User: The target is bacterial mercuric reductase, with this sequence: MKTIELHVTGMTCEGCENTVMKAVNELDGVTESMASHVEELTVVSYDTTLTNPEAITAAIEKVGYTVEGPVIKQSPVE

The starting design is an antibody Fv: VH: QVQLVQSGSEVKKPGASVKVSCKASGYTFTDYLISWVRQAPGQGLEWMGWISPSNGKTKYGNNLQGRVTVTTDTSTATAYMEVRSLTSDDTAVYYCARNTISVSEEAFDVWGQGTLVTVSS VL: DVVMTQSPLSLPVTLGQPASISCRSSQSLDDSDGGTTVNWFQQRPGQSPRRLIYKVSNRSSGVPDRFSGSGSGTTFTLKISRVEAEDVGIYYCMQFDIFLSTFGQGTKVEIK

Backbone model:
Amino acid sequence: MKTIELHVTGMTCEGCENTVMKAVNELDGVTESMASHVEELTVVSYDTTLTNPEAITAAIEKVGYTVEGPVIKQSPVE
Amino acid sequence: QVQLVQSGSEVKKPGASVKVSCKASGYTFTDYLISWVRQAPGQGLEWMGWISPSNGKTKYGNNLQGRVTVTTDTSTATAYMEVRSLTSDDTAVYYCARNTISVSEEAFDVWGQGTLVTVSS
Amino acid sequence: DVVMTQSPLSLPVTLGQPASISCRSSQSLDDSDGGTTVNWFQQRPGQSPRRLIYKVSNRSSGVPDRFSGSGSGTTFTLKISRVEAEDVGIYYCMQFDIFLSTFGQGTKVEIK
Repeated sequence: MKTIELHVTGMTCEGCENTVMKAVNELDGVTESMASHVEELTVVSYDTTLTNPEAITAAIEKVGYTVEGPVIKQSPVE
Repeated sequence: QVQLVQSGSEVKKPGASVKVSCKASGYTFTDYLISWVRQAPGQGLEWMGWISPSNGKTKYGNNLQGRVTVTTDTSTATAYMEVRSLTSDDTAVYYCARNTISVSEEAFDVWGQGTLVTVSS
Repeated sequence: DVVMTQSPLSLPVTLGQPASISCRSSQSLDDSDGGTTVNWFQQRPGQSPRRLIYKVSNRSSGVPDRFSGSGSGTTFTLKISRVEAEDVGIYYCMQFDIFLSTFGQGTKVEIK
């Protein structure tokens, strides 16, 4: 299992958050997700043998939001 | 300026329930999660779960056995945590903390003062 | 589930000397797209926890520069370059992922 943070724009309210979470949670291999319109983020826990960030991105974009990419939050050293 | 102020200590009998409040000020309440953490006497910190005031979503720790419910009242900027069917093992200081969905500078950055709940027969 | 294991659990130190606390995760926290990190907290006697370090190595606002964090993979370290009397307390690492957050057992730092 891995967790990924995706930068997602176009969400303006809690209804948008729920729409994104529903679309992502319908993918095989996704165990849970949480979206925030304020942080412009969707955080997803998934099984790397069943799905991948590209498939998760496609599911979000299919319901009308823009994925700017994964958040590069930290490096090991620099 | 950012502050979380919790309700006062409580003494309960086994089998009762307790509801702890956590009032937020100095920031937009619906922009952040509220997380709950407890600490039994002489023990470490145990994460209990969180709530999003924005969409009502919750997540609970695996060890709580479904006895915990967290809620919010956005009109008063207050989060609540209730533990049902108390036992002596639930004697602890209960903390709320401000959290985010991201691994960021604001995750767990502000904590309430703690609420002691004592469960005694 | 991720387990965080701290070492040592008790750390008596001499004032002015360095201190080092280790935290090990049960699985690698390295992730190029990662939604997981490690934070460090200080709890002084009778007080709420205070966050010292976020995202492995970043000091929180107002934390003295004698505190530093490092690590990757499964091993993470909090260092105090020169222990002061106010540093007495219990230190916790925490793996942070909003779906499951896990604290280490704590390390009690005390002056010997």

How does it sit on the target?

Model: All structures and binding effects here are computed predictions, not measurements. Numbering runs sequentially along each chain, with no antibody scheme.

The Fv rests largely on the target's strands. VL F99 in CDR-L3 lies across target T3, E32 to M34 and V43 to S45, while VH I101 in CDR-H3 meets target M34, S36, L41 and V43. VH W50 and VL I98 also lean on M34.

Polar contacts surround this patch. VH S54 and N55 hydrogen-bond to target E17 on a helix, and VH K59 forms a salt bridge with target E32. Other hydrogen bonds join VH S102 to target E39, the VH V103 backbone to target E5, and VL D97 to target T3.

User: What does VH L33K do?

Model: It is predicted to be strongly deleterious. This CDR-H1 leucine only grazes target M34, yet with lysine the complex has no reliable pose. A charge may be hard to accommodate so near the nonpolar patch. The starting sequence remains the working design.

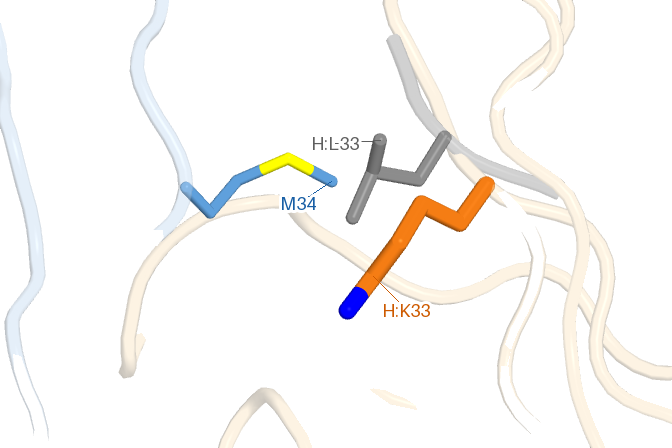
VH L33K beside target M34, with the old side chain gray, the new one orange and the target blue. In every panel, a dashed line is a polar contact in that particular model; a bond that most other predictions lack is treated as absent in the text.

User: And VL F99L?

Model: This swap is also predicted to be strongly deleterious. The phenylalanine spreads over neighboring target strands, including M34 and V43, and without it the Fv cannot be placed with confidence. Leucine is still hydrophobic, so the ring's broad, flat shape probably matters.

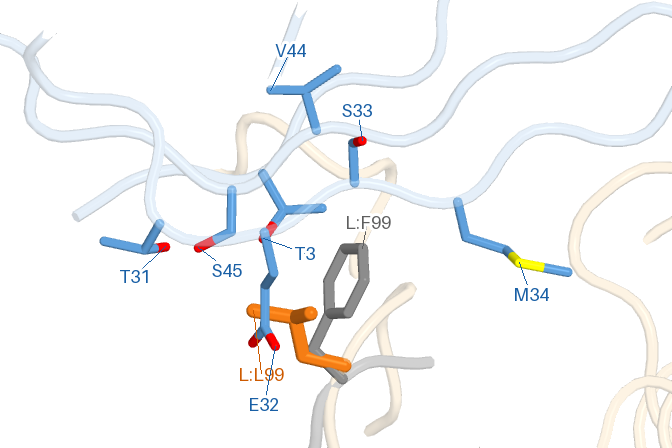
VL F99L laid onto the earlier pose, with target T3, T31 to M34, V44 and S45.

User: How does VH K57Q fare?

Model: It is predicted to be strongly beneficial, and the variant becomes the working design. In CDR-H2, glutamine keeps lysine's packing against target M21 and M34 and adds a hydrogen bond to the backbone of target S33. Elsewhere, VL D33 gains a hydrogen bond to target Y46, while VL I98 loses contact with target M34. A neutral amide plausibly suits a spot where methionines lie beside an accessible backbone.

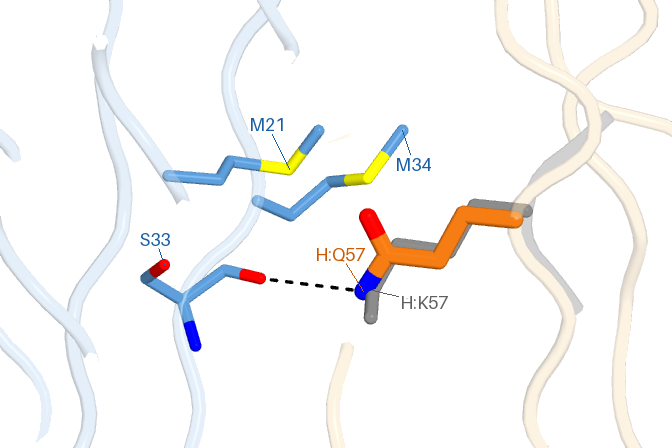
VH K57Q with target M21, S33 and M34.

User: With VH Q57 in place, what about VL S32T?

Model: The swap is predicted to be neutral and is not kept. In the working design, this CDR-L1 serine hydrogen-bonds to the backbone of target T3. Threonine also has a hydroxyl but makes no lasting contact, which suggests the bond contributes little.

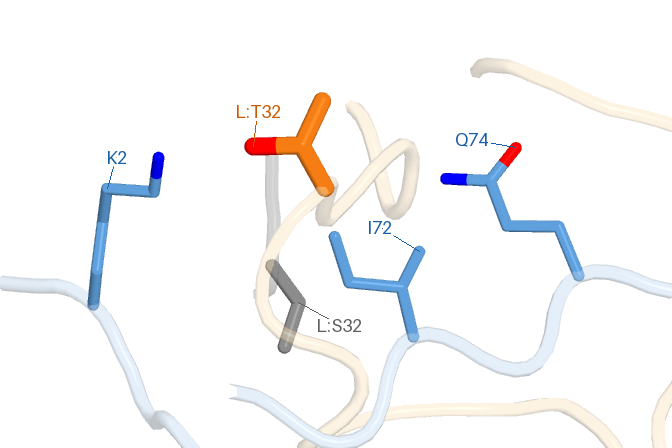
VL S32T with target K2, I72 and Q74, the old binder laid onto the new pose.

User: What does VL F99L do in this new background?

Model: Again it is predicted to be strongly deleterious. The ring's packing across the target strands gives way to a complex with no dependable pose. Whatever VH Q57 adds does not make up for losing the phenylalanine.

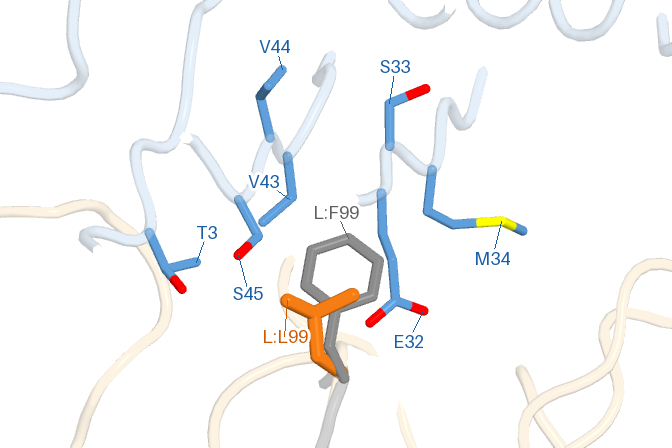
VL F99L laid onto the earlier pose, with target T3, E32 to M34 and V43 to S45.

User: What about VL S32P?

Model: Proline is predicted to be neutral here, so serine stays. The hydrogen bond to the target T3 backbone is replaced by a faint touch on target S75, and VL D33 loses its bond to target Y46. Proline removes the hydroxyl and restricts the backbone, so this part of CDR-L1 appears forgiving.

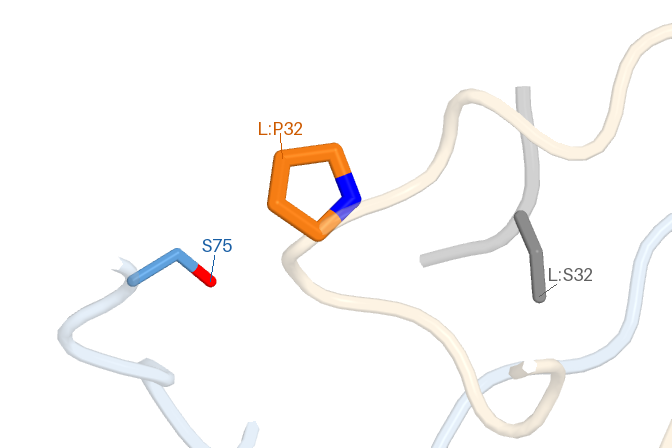
VL S32P with target S75, the old binder laid onto the new pose.

User: What happens with VH N55T?

Model: That variant is predicted to be strongly deleterious. Asparagine donates a hydrogen bond to target E17, whereas threonine only brushes target E14, E17 and M34. Its shorter, branched side chain may fail to reach the carboxylate, or may fit the CDR-H2 turn poorly.

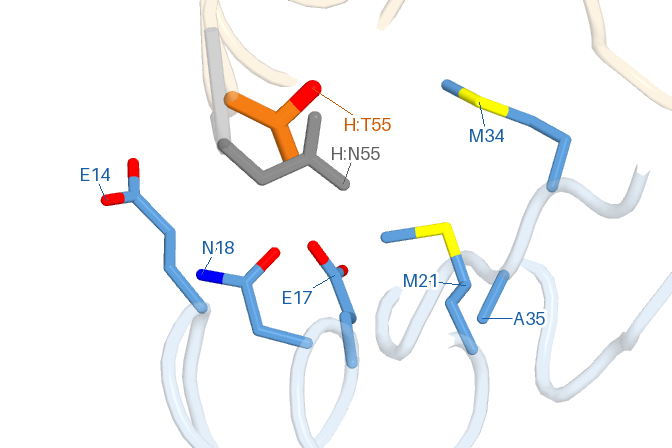
VH N55T with target E14, E17, N18, M21, M34 and A35.

User: How does VL F99Y compare with the working design?

Model: It is predicted to be strongly deleterious. Tyrosine retains the ring that lies over target M34 and V43, yet no trustworthy pose emerges. The site may have neither room nor a partner for the added hydroxyl, so being aromatic seems insufficient.

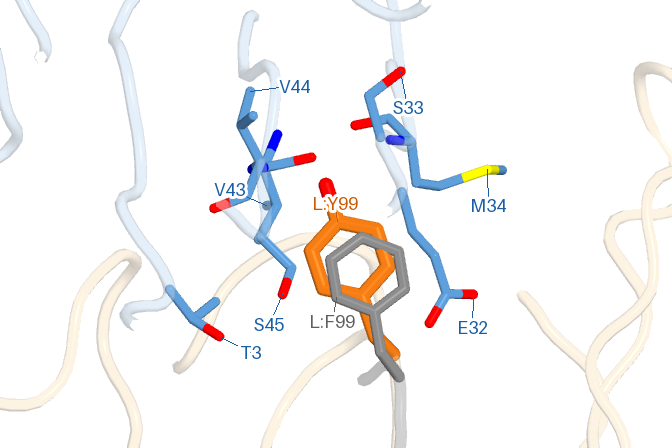
VL F99Y laid onto the earlier pose, with target T3, E32 to M34 and V43 to S45.

User: And VH S54G?

Model: The effect is predicted to be neutral, leaving the working design unchanged. Glycine gives up serine's hydrogen bond to target E17 and just skims target E14. Meanwhile VH N55 gains packing against E14, and VL D31 against target K2. These may offset the loss, or the serine's bond may be worth little.

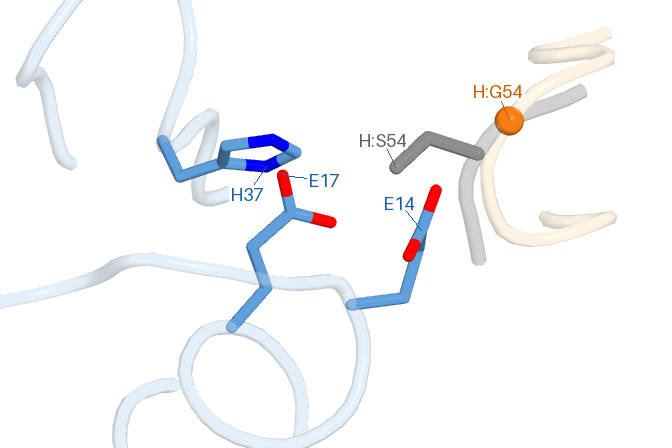
VH S54G with target E14, E17 and H37.

User: What does VH I101L do in CDR-H3?

Model: It is predicted to be deleterious, so isoleucine stays. Both residues lie against target M34, A35, S36, L41 and V43, and both bond through their backbone to target E39. The contacts therefore do not explain the result. Isoleucine's branch nearer the backbone might fit the surface or steady the loop better.

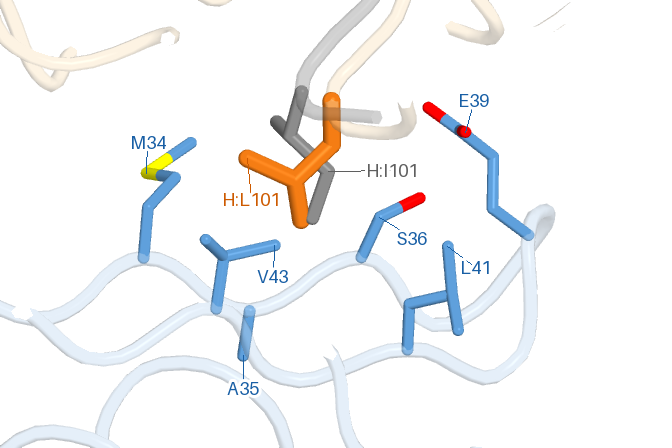
VH I101L with target M34, A35, S36, E39, L41 and V43.

User: What about VL F99K?

Model: Lysine is predicted to be strongly deleterious, and it leaves the Fv's placement uncertain. Although the phenylalanine touches acidic target E32, it also covers nonpolar M34 and V43. A flexible, charged chain is probably a poor substitute for that cover.

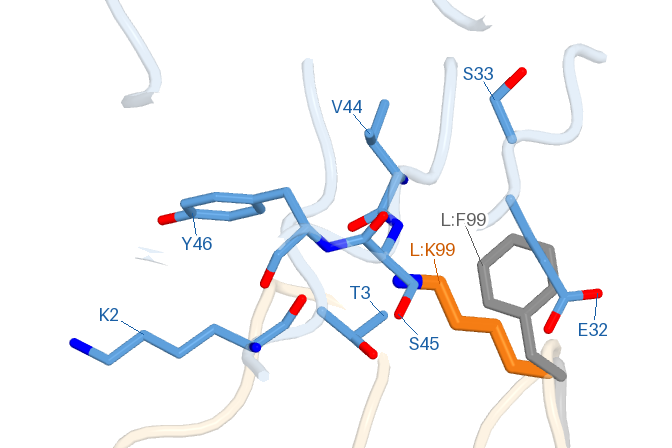
VL F99K laid onto the earlier pose, with target K2, T3, E32, S33 and V44 to Y46.

User: How does VH V103A turn out?

Model: This swap is predicted to be beneficial, and it joins VH K57Q in the working design. Valine's backbone hydrogen-bonds to target E5, which alanine scarcely reaches, but VH I101 gains packing against target E39. A smaller side chain may let CDR-H3 settle more favorably, outweighing the lost bond.

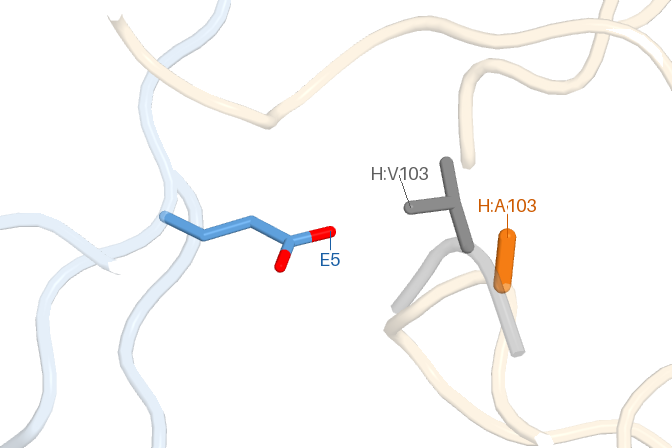
VH V103A with target E5.

User: From there, what does VL T37S do?

Model: It is predicted to be neutral and is not carried forward. Neither residue holds a steady contact with the target from this CDR-L1 position. VH I101 loses its packing on target E39 at no evident cost, so that contact alone is unlikely to explain the gain from VH V103A.

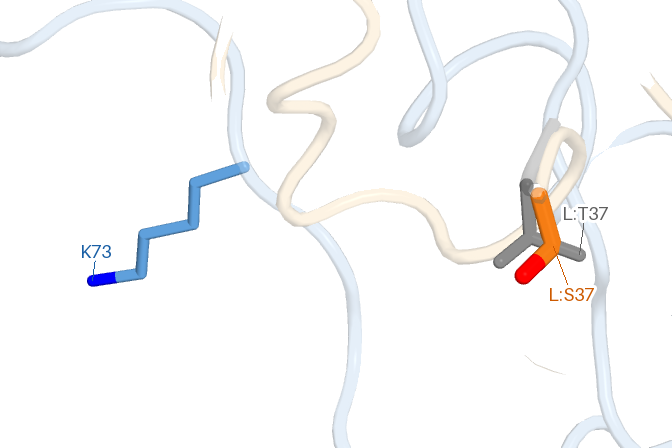
VL T37S with target K73.

User: And VH D31N?

Model: This variant is also predicted to be neutral, and aspartate stays. Both side chains rest against target V38 from CDR-H1. They are similar in shape, and the contact appears indifferent to the charge.

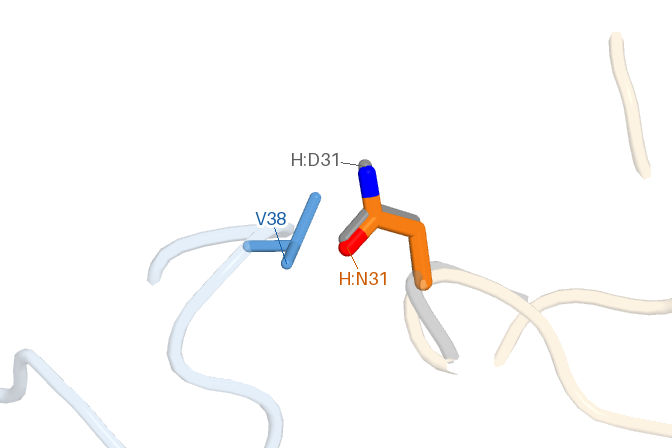
VH D31N with target V38.

User: What happens with VL D31G?

Model: Glycine is predicted to be neutral and is not adopted. Aspartate lightly touches target K2 and T3, while glycine makes a backbone hydrogen bond to target K73. The packing of VH I101 on target E39 drops out. CDR-L1 seems able to trade peripheral contacts with little net effect.

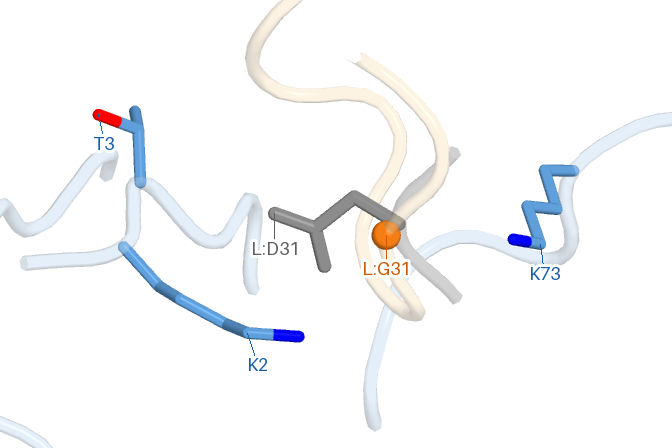
VL D31G with target K2, T3 and K73.

User: What about VH S54D?

Model: The swap is predicted to be neutral, so serine remains. Its hydrogen bond to target E17 is exchanged for a negative charge near target E14 and E17, while the VL D31 backbone gains a bond to target K2. Repulsion might be expected, but solvent may screen it or the new bond may offset it. As with glycine, the serine's bond looks dispensable.

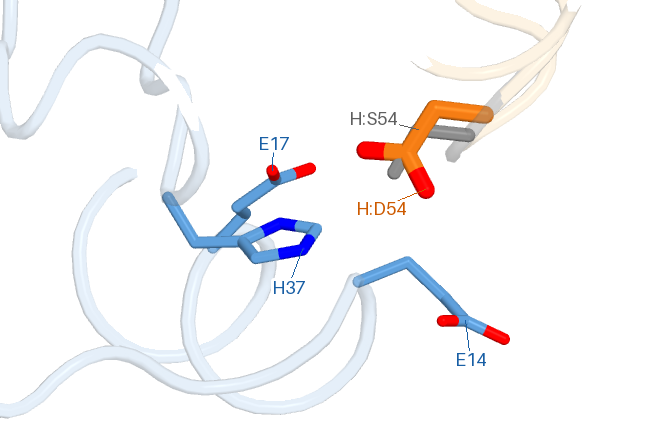
VH S54D with target E14, E17 and H37.

User: Which design is best overall?

Model: It is the one carrying VH K57Q and VH V103A: VH: QVQLVQSGSEVKKPGASVKVSCKASGYTFTDYLISWVRQAPGQGLEWMGWISPSNGQTKYGNNLQGRVTVTTDTSTATAYMEVRSLTSDDTAVYYCARNTISASEEAFDVWGQGTLVTVSS VL: DVVMTQSPLSLPVTLGQPASISCRSSQSLDDSDGGTTVNWFQQRPGQSPRRLIYKVSNRSSGVPDRFSGSGSGTTFTLKISRVEAEDVGIYYCMQFDIFLSTFGQGTKVEIK

Together the swaps are predicted to be strongly beneficial relative to the start, and the interface is modelled with confidence. VL F99 and VH I101 still cover the strands, and VL D33 and G35 pair backbone to backbone with target E5 and T3, respectively. VH Q57 rests on target M34, but its bond to target S33 is not evident in this model, so that bond is an uncertain explanation for its benefit.

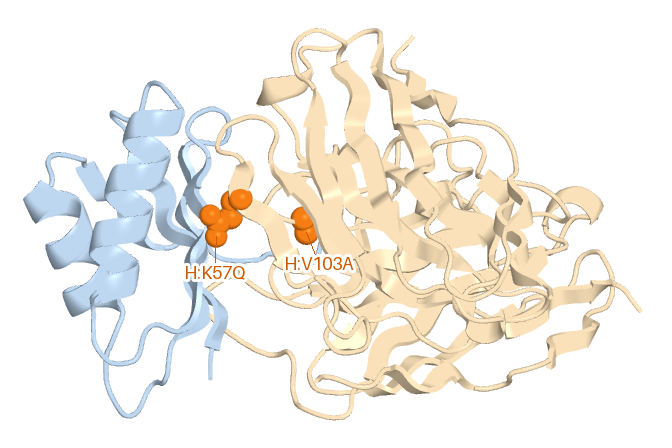
The whole final complex, with the target pale blue, the binder pale orange and the changed side chains, VH Q57 and A103, as orange spheres.

User: What does this target want from a binder?

Model: The predictions favor closely fitted nonpolar side chains over target M34 and V43: phenylalanine at VL 99 and isoleucine at VH 101. Around them, they favor asparagine at VH 55 to bond with target E17, neutral glutamine over lysine at VH 57, and the smaller alanine over valine at VH 103. VH W50, K59 and S102 and VL D97 also make contacts, though no variant tests them.

VH 31 and 54 and VL 31, 32 and 37 tolerate the swaps tried without predicted gain, so a modelled hydrogen bond alone does not mark a position as important. The changes to avoid are lysine at VH 33, threonine at VH 55, leucine at VH 101, and leucine, tyrosine or lysine at VL 99. On the central patch, even conservative swaps are predicted to weaken binding.